User: The target is the bacterial CRISPR-associated endoribonuclease Cas2: MFVILVYDIEVKRVAKVLKTCRKYLYWVQNSVFEGEISNANLVKLKLELKSIIDEEKDSVIIYSFRTTRYSNVEIMGIKKGGEDNFL
The starting design is a 73-residue minibinder: GYEAFRQKVADNAKNFKKVAGLALNFIKEQAEQGVSLEDIKKHLRALPLVVKSLIRLFNRAAEKVAEELAAAQ

Folding the sequences together gives this model.
């Protein structure tokens, strides 16, 4: 599946999040990653990110595109008003 | 429409999470309305974005949405 991952992570954790995302996806810029990934590797990526982020302070959004259904949104961490409307 | 979308992107240009959401939603809506992939890409190239790598990302997303809609037929 093709994914776009965008994050907003506090400075003390951001280096580790970036390094983790680079294991699975291509870095586009800033906090934006993209690439083709298997379902199994996406589960691994999410588990690794969950072990790093502070869900009360950080946020990760994952947009996924599948062959039988298009676009799905997954949010990890804090949900801010403008970040979740009409994706 | 397109001008409202452009304004929302301009207003949120530094919030990459919101810009990505706005652009992906626009791509989906345009593709579902039957707008050609080339016209969708033209609209994306005209966005007031600071960094061209986001435009390339959104172009790849538009290609993927078009493939998914074609496969759903």
């Amino acid at each position: 599946m093709f994914v776009i991952l965008v994050y907003d992570i506090e400075v003390k954790r951001v280096a580790k999040v970036l390094k983790t995302c680079r294991k699975y996806l291509y870095w586009v810029q800033n906090s934006v990653f993209e690439g083709e990934i298997s379902n199994a590797n996406l589960v691994k990526l999410k588990l690794e990110l969950k072990s790093i982020i502070d869900e009360e302070k950080d946020s990760v959004i994952i947009y996924s595109f599948r062959t039988t259904r298009y676009s799905n949104v997954e949010i990890m961490g804090i949900k801010k008003g403008g970040e979740d409307n009409f994706l | 429409g397109y001008e409202a979308f452009r304004q929302k992107v301009a207003d949120n240009a530094k919030n990459f999470k919101k810009v990505a959401g706005l652009a992906l939603n626009f791509i989906k809506e345009q593709a579902e309305q039957g707008v050609s992939l080339e016209d969708i890409k033209k609209h994306l190239r005209a966005l007031p974005l600071v960094v061209k790598s986001l435009i390339r990302l959104f172009n790849r997303a538009a290609e993927k949405v078009a493939e998914e809609l074609a496969a759903a037929q």
What is the site like?

Expert: It is a β-sheet face with adjoining loops. Target Phe2, Ile4, Val6, Val32, Ile61, Tyr63 and Phe65 offer a largely hydrophobic surface, while Gln29, Asn30, Glu34 and Glu36 offer polar partners. All structures and outcomes here come from a prediction model, with nothing measured in a lab.

User: What do the binder mutations p.Asn25Met and p.Glu68Asp do?

Expert: They sit in helices 2 and 4, respectively. The starting design cannot be placed reliably on Cas2, so its contacts are unknown. Predicted affinity is lower, and the variant's placement is also uncertain. The start remains the incumbent, the best design so far, on which each step builds.

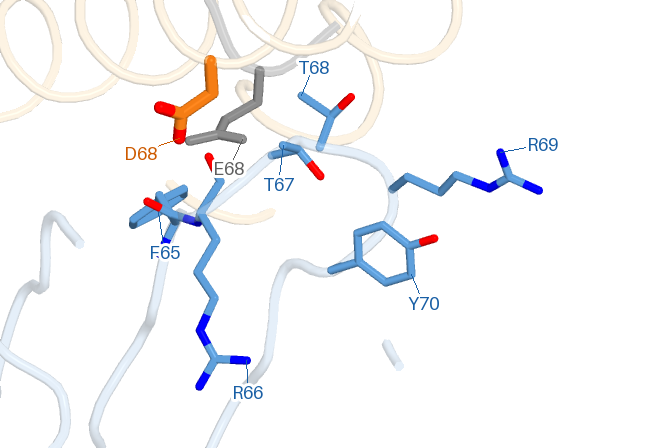
Binder p.Glu68Asp is shown with the old side chain gray, the new one orange, and target residues, including Phe65 and Arg66, blue. Here and below, any dashes link polar atoms that lie close in one sampled model; a bond that most other predictions lack is treated as absent in the text.

User: What about p.Lys17Tyr with p.Arg60His?

Expert: These replace positive side chains in helices 2 and 4. Predicted binding is reduced, with no dependable structure to explain why.

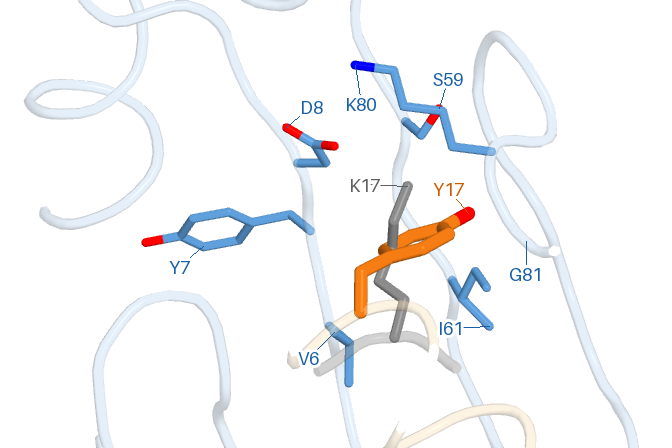
Binder p.Lys17Tyr appears with target Val6, Ser59 and Ile61.

User: And p.Leu24Phe with p.Leu57Tyr?

Expert: A leucine in each of those helices becomes aromatic. The variant is expected to be a weaker binder, and its position stays unresolved.

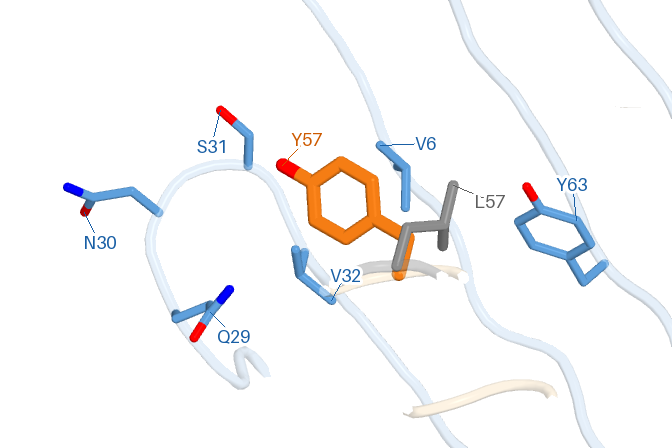
An overlay shows p.Leu57Tyr with target Gln29, Val32 and Tyr63.

User: How do p.Lys18Thr and p.Asn25Trp fare?

Expert: Helix 2 loses a charge and gains a bulky ring. This is predicted to be damaging, though no trustworthy contacts point to a cause.

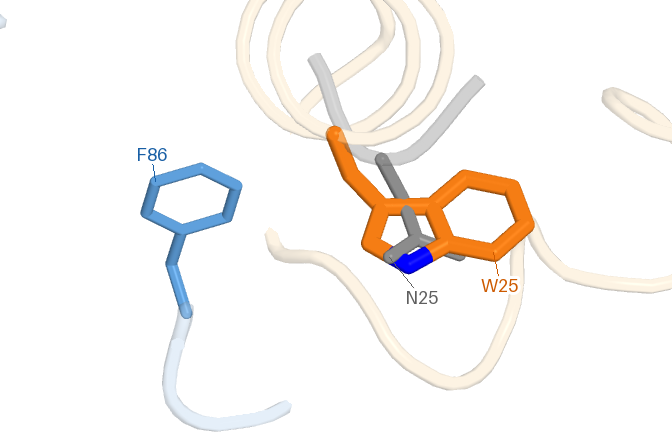
An overlay shows p.Asn25Trp with target Phe86.

User: What about p.Leu57His alone?

Expert: A hydrophobic side chain in helix 4 becomes a polar ring. Predicted affinity is lower, and the docking is still too uncertain to interpret.

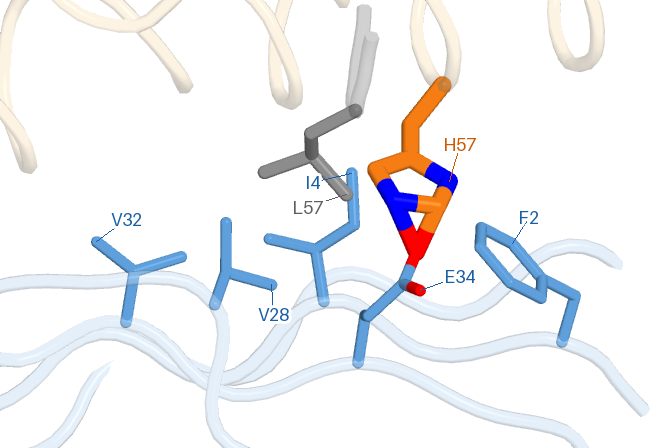
Binder p.Leu57His appears with target Ile4, Val32 and Glu34.

User: And p.Lys18Tyr with p.Lys28Ile?

Expert: Helix 2 gives up two positive charges. Predicted binding is reduced, again without a clear placement, so the start is still the incumbent.

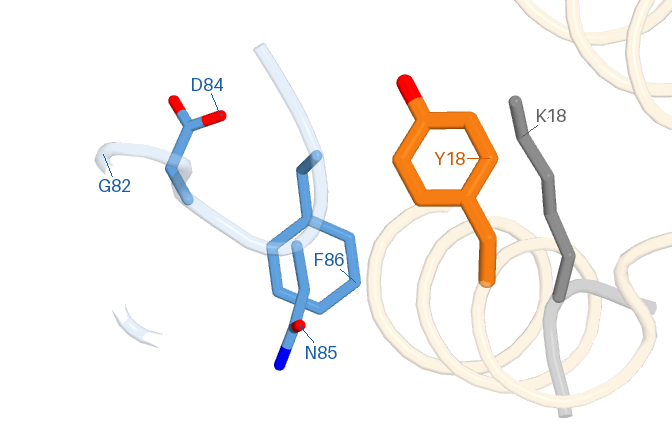
Binder p.Lys18Tyr is drawn with target Gly82, Asp84 and Phe86.

User: What does p.Leu24Ile do?

Expert: Leu24 in helix 2, whose partners are unknown, becomes its β-branched isomer. Predicted affinity is far higher, and this becomes the incumbent. The binder now has a well-defined position, with Ile24 against target Tyr63 and Phe65. Size and hydrophobicity hardly change, so shape probably determines the fit to these rings.

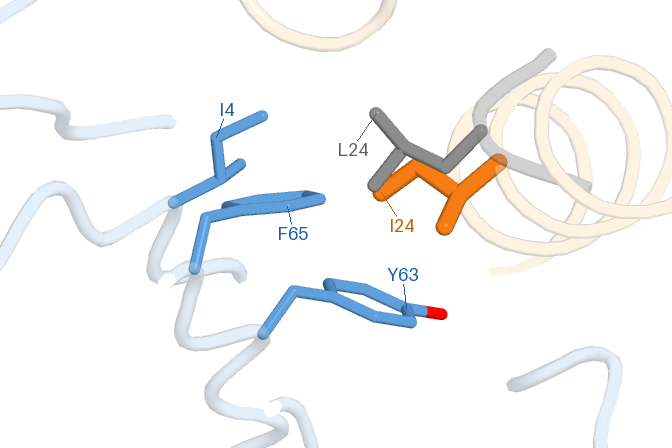
Binder p.Leu24Ile appears with target Ile4, Tyr63 and Phe65.

User: What happens with p.Ala71Thr?

Expert: Ala71, near the end of helix 4, rests against target Thr67. The mutation is predicted to be tolerated, with no clear gain, and is not kept. Thr71 hydrogen-bonds to the Thr67 backbone, while binder Lys17 loses contact with target Gly81. The new bond may merely replace one to water.

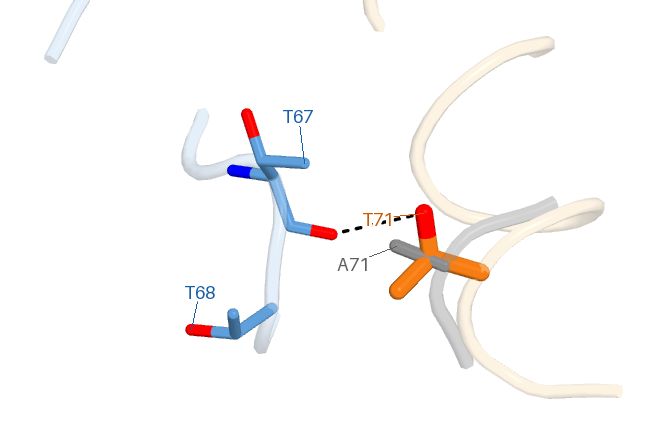
Binder p.Ala71Thr is shown beside target Thr67 and Thr68.

User: And p.Asn25Lys with p.Glu29Phe?

Expert: In helix 2, Asn25 hydrogen-bonds to the backbone of target Glu83, and Glu29 grazes target Leu87. A weaker binder is expected, so the incumbent stays. Lys25 lies against target Glu83 and Phe86, and Phe29 against Leu87. Binder Phe5 and Val51 gain packing with target Phe86 and Gln29, while binder Lys17 and Leu54 lose it with target Gly81 and Val32. The added packing apparently does not repay the losses, which include the hydrogen bond.

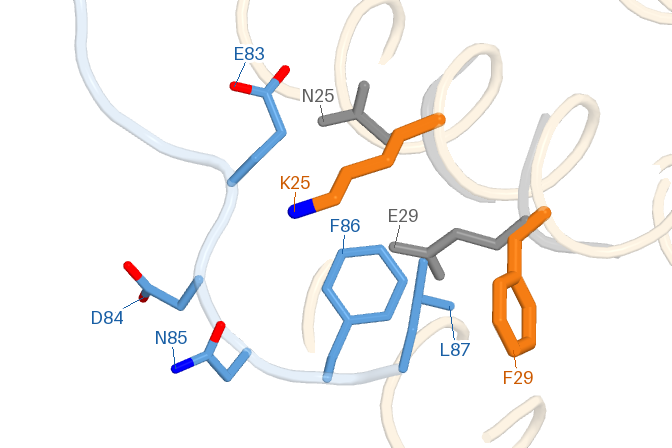
Binder p.Asn25Lys and p.Glu29Phe appear with target Glu83, Phe86 and Leu87.

User: How about p.Lys18Arg with p.Arg60Leu?

Expert: Lys18 shares a backbone-to-backbone hydrogen bond with target Gly81. Arg60 leans on target Phe2 and forms a salt bridge with target Glu34. Predicted binding is greatly reduced, and the pair is dropped. The binder can no longer be placed reliably. Leucine cannot make that salt bridge, a plausible cause, but this step does not separate the mutations.

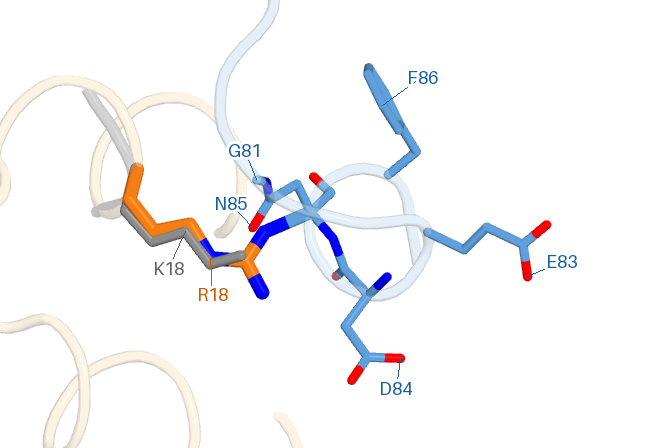
Binder p.Lys18Arg is drawn with target Gly81, Glu83 and Asp84.

User: What of p.Asn25Ser with p.Glu68Arg?

Expert: Asn25 bonds to the target Glu83 backbone. Glu68 lies against target Phe65 and Arg66, hydrogen-bonding to the latter's backbone. Predicted affinity is far lower than the incumbent's, and the docking becomes uncertain. A positive charge beside Arg66 may be repelled, although the shorter Ser25 could also contribute.

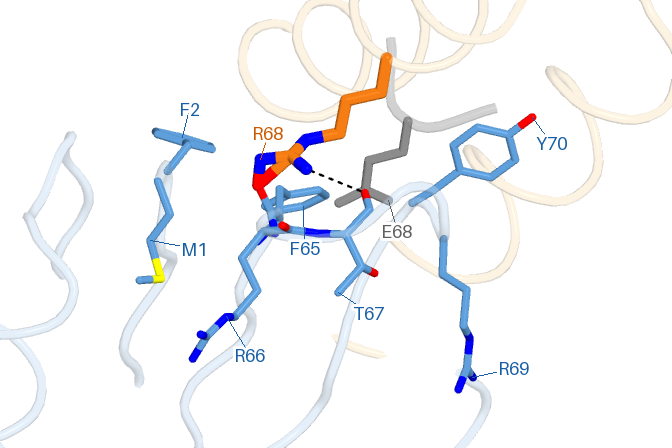
Binder p.Glu68Arg appears with target Phe65, Arg66 and Arg69.

User: And p.Asn25Leu with p.Val65Ile?

Expert: Asn25 has that same bond, and Val65 in helix 4 touches target Phe65. The pair is predicted to be damaging and is set aside. Ile65 still meets Phe65, but Leu25 finds no lasting partner, and binder Lys17 loses target Gly81. Leucine's inability to hydrogen-bond through its side chain may be part of the cost.

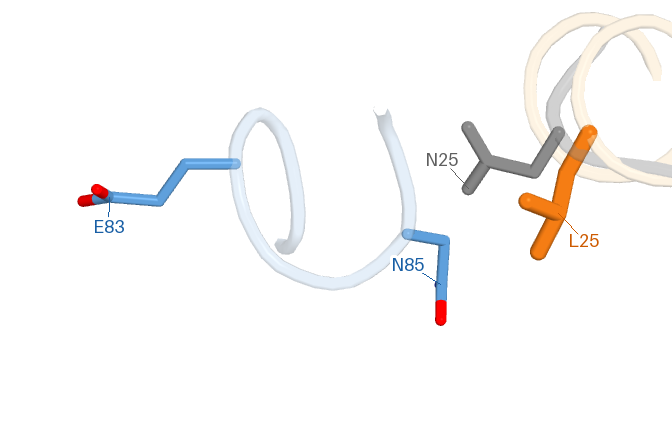
Binder p.Asn25Leu is shown with target Glu83 and Asn85.

User: What do p.Lys18Thr and p.Leu22Asn do?

Expert: In helix 2, the Lys18 backbone bonds to target Gly81, and Leu22 rests on target Glu83. This variant is expected to be a much weaker binder and is discarded. It has no dependable placement. Threonine and asparagine both favor helices less than the residues they replace, so they might unsettle this segment.

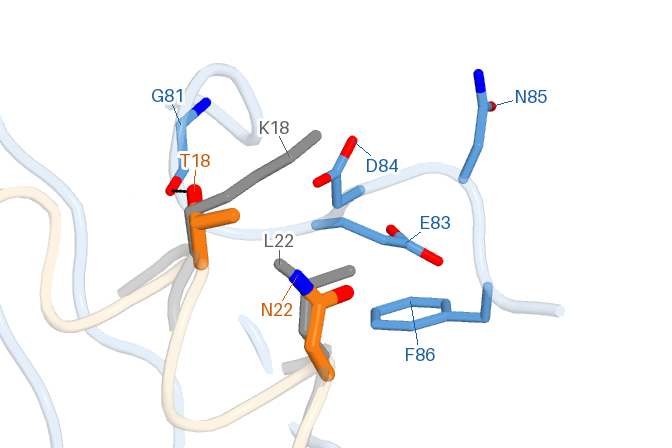
Binder p.Lys18Thr and p.Leu22Asn appear with target Gly81, Glu83 and Phe86.

User: How about p.Phe16Asp with p.Val51Ser?

Expert: Phe16 in helix 2 sits against target Asn30 and Val32, while Val51, in a loop, brushes target Gln29. Predicted binding is greatly improved, giving a new incumbent. Asp16 hydrogen-bonds to Gln29 and Asn30 and still touches Val32, and Ser51 also bonds to Gln29. Binder Ser53 loses its own bond to Gln29, and binder Lys17 its contact with target Gly81. Small polar groups seem to suit these target amides better than hydrophobic ones, though neither mutation can be credited alone.

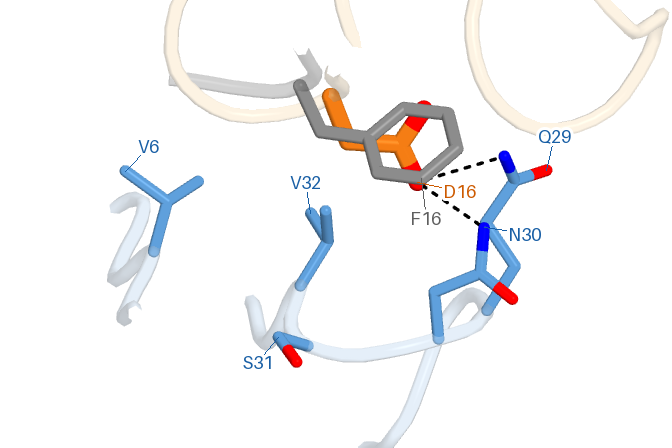
Binder p.Phe16Asp is drawn with target Gln29, Asn30 and Val32.

User: And p.Ala71Asp?

Expert: Ala71 now only skims target Thr68. Predicted binding is essentially unchanged, so alanine stays. Asp71 makes no persistent contact, which, together with the threonine result, suggests this position matters little.

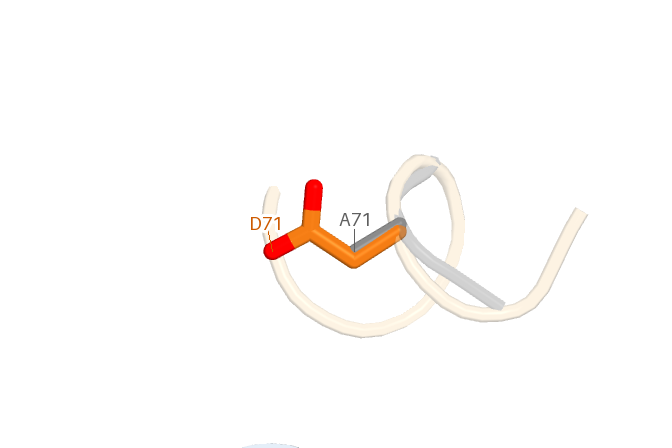
An overlay shows p.Ala71Asp, with no target residue close enough to draw.

User: What about p.Lys17Met with p.Ala20Val?

Expert: In helix 2, Lys17 contacts target Val6 and Ile61 and hydrogen-bonds to target Ser59. Ala20 just reaches target Val6 and Tyr63. The pair is predicted to be advantageous and joins the incumbent. Met17 gives up the hydrogen bond but nestles among target Val6, Tyr7, Asp8, Ser59, Ile61, Lys80 and Gly81. Val20 presses on target Val32 and Tyr63. Together they probably cover the hydrophobic sheet more fully, without burying a charge.

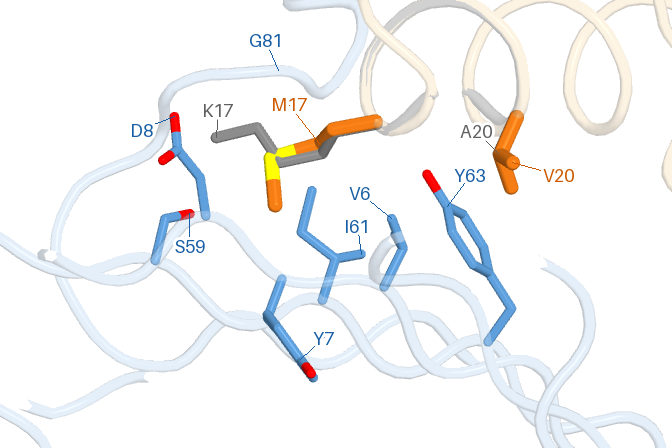
An overlay shows p.Lys17Met and p.Ala20Val with target Val6, Ile61 and Tyr63.

User: And p.Asn25Gln?

Expert: Asn25 at this point only grazes target Asn85. Predicted affinity is about the same, and the incumbent stands. Gln25 lightly touches target Glu83 and Asn85, so the longer amide seems to add little.

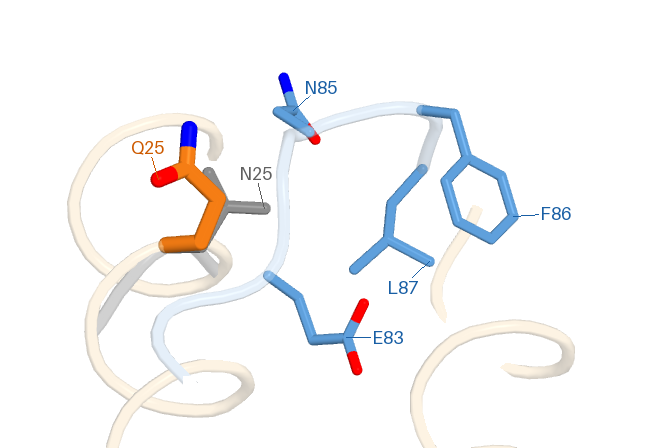
Binder p.Asn25Gln appears with target Glu83 and Asn85.

User: Which design is best overall?

Expert: It carries p.Phe16Asp, p.Lys17Met, p.Ala20Val, p.Leu24Ile and p.Val51Ser, and its predicted affinity is far higher than the start's: GYEAFRQKVADNAKNDMKVVGLAINFIKEQAEQGVSLEDIKKHLRALPLVSKSLIRLFNRAAEKVAEELAAAQ

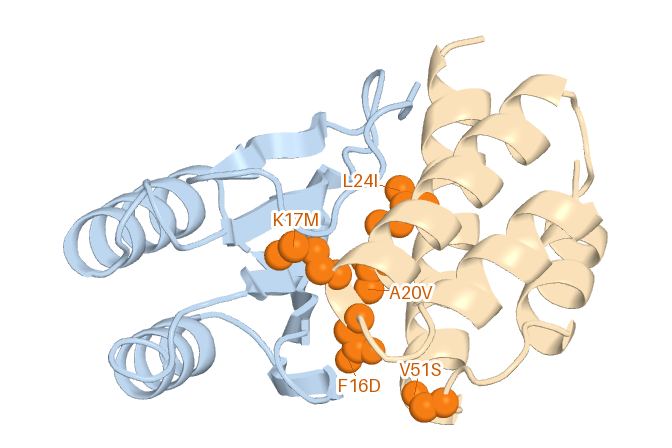
The whole complex shows the target in pale blue and the binder in pale orange, with side chains changed from the start as orange spheres.

User: What does this target want from a binder?

Expert: The predictions favor hydrophobic side chains of suitable shape on the sheet: binder Met17, Val20 and Ile24, the last being the only gain traced to a single mutation. In helix 4, Leu54 covers target Val32, Leu57 meets target Ile4, and Ala61 and Val65 meet target Phe65.

Around that core, they favor polar partners. Binder Asp16 and Ser51 bond to target Gln29, and binder Arg60 and Lys64 pair with target Glu34 and Glu36. Binder Glu68, Lys28 and the Lys18 backbone hydrogen-bond to target loops.

They disfavor leucine at binder position 24 and, in the starting background, histidine at 57. Replacing Lys18, Arg60 or Glu68, or removing the amide at 25, also goes with reduced predicted binding, but that caution rests entirely on paired mutations.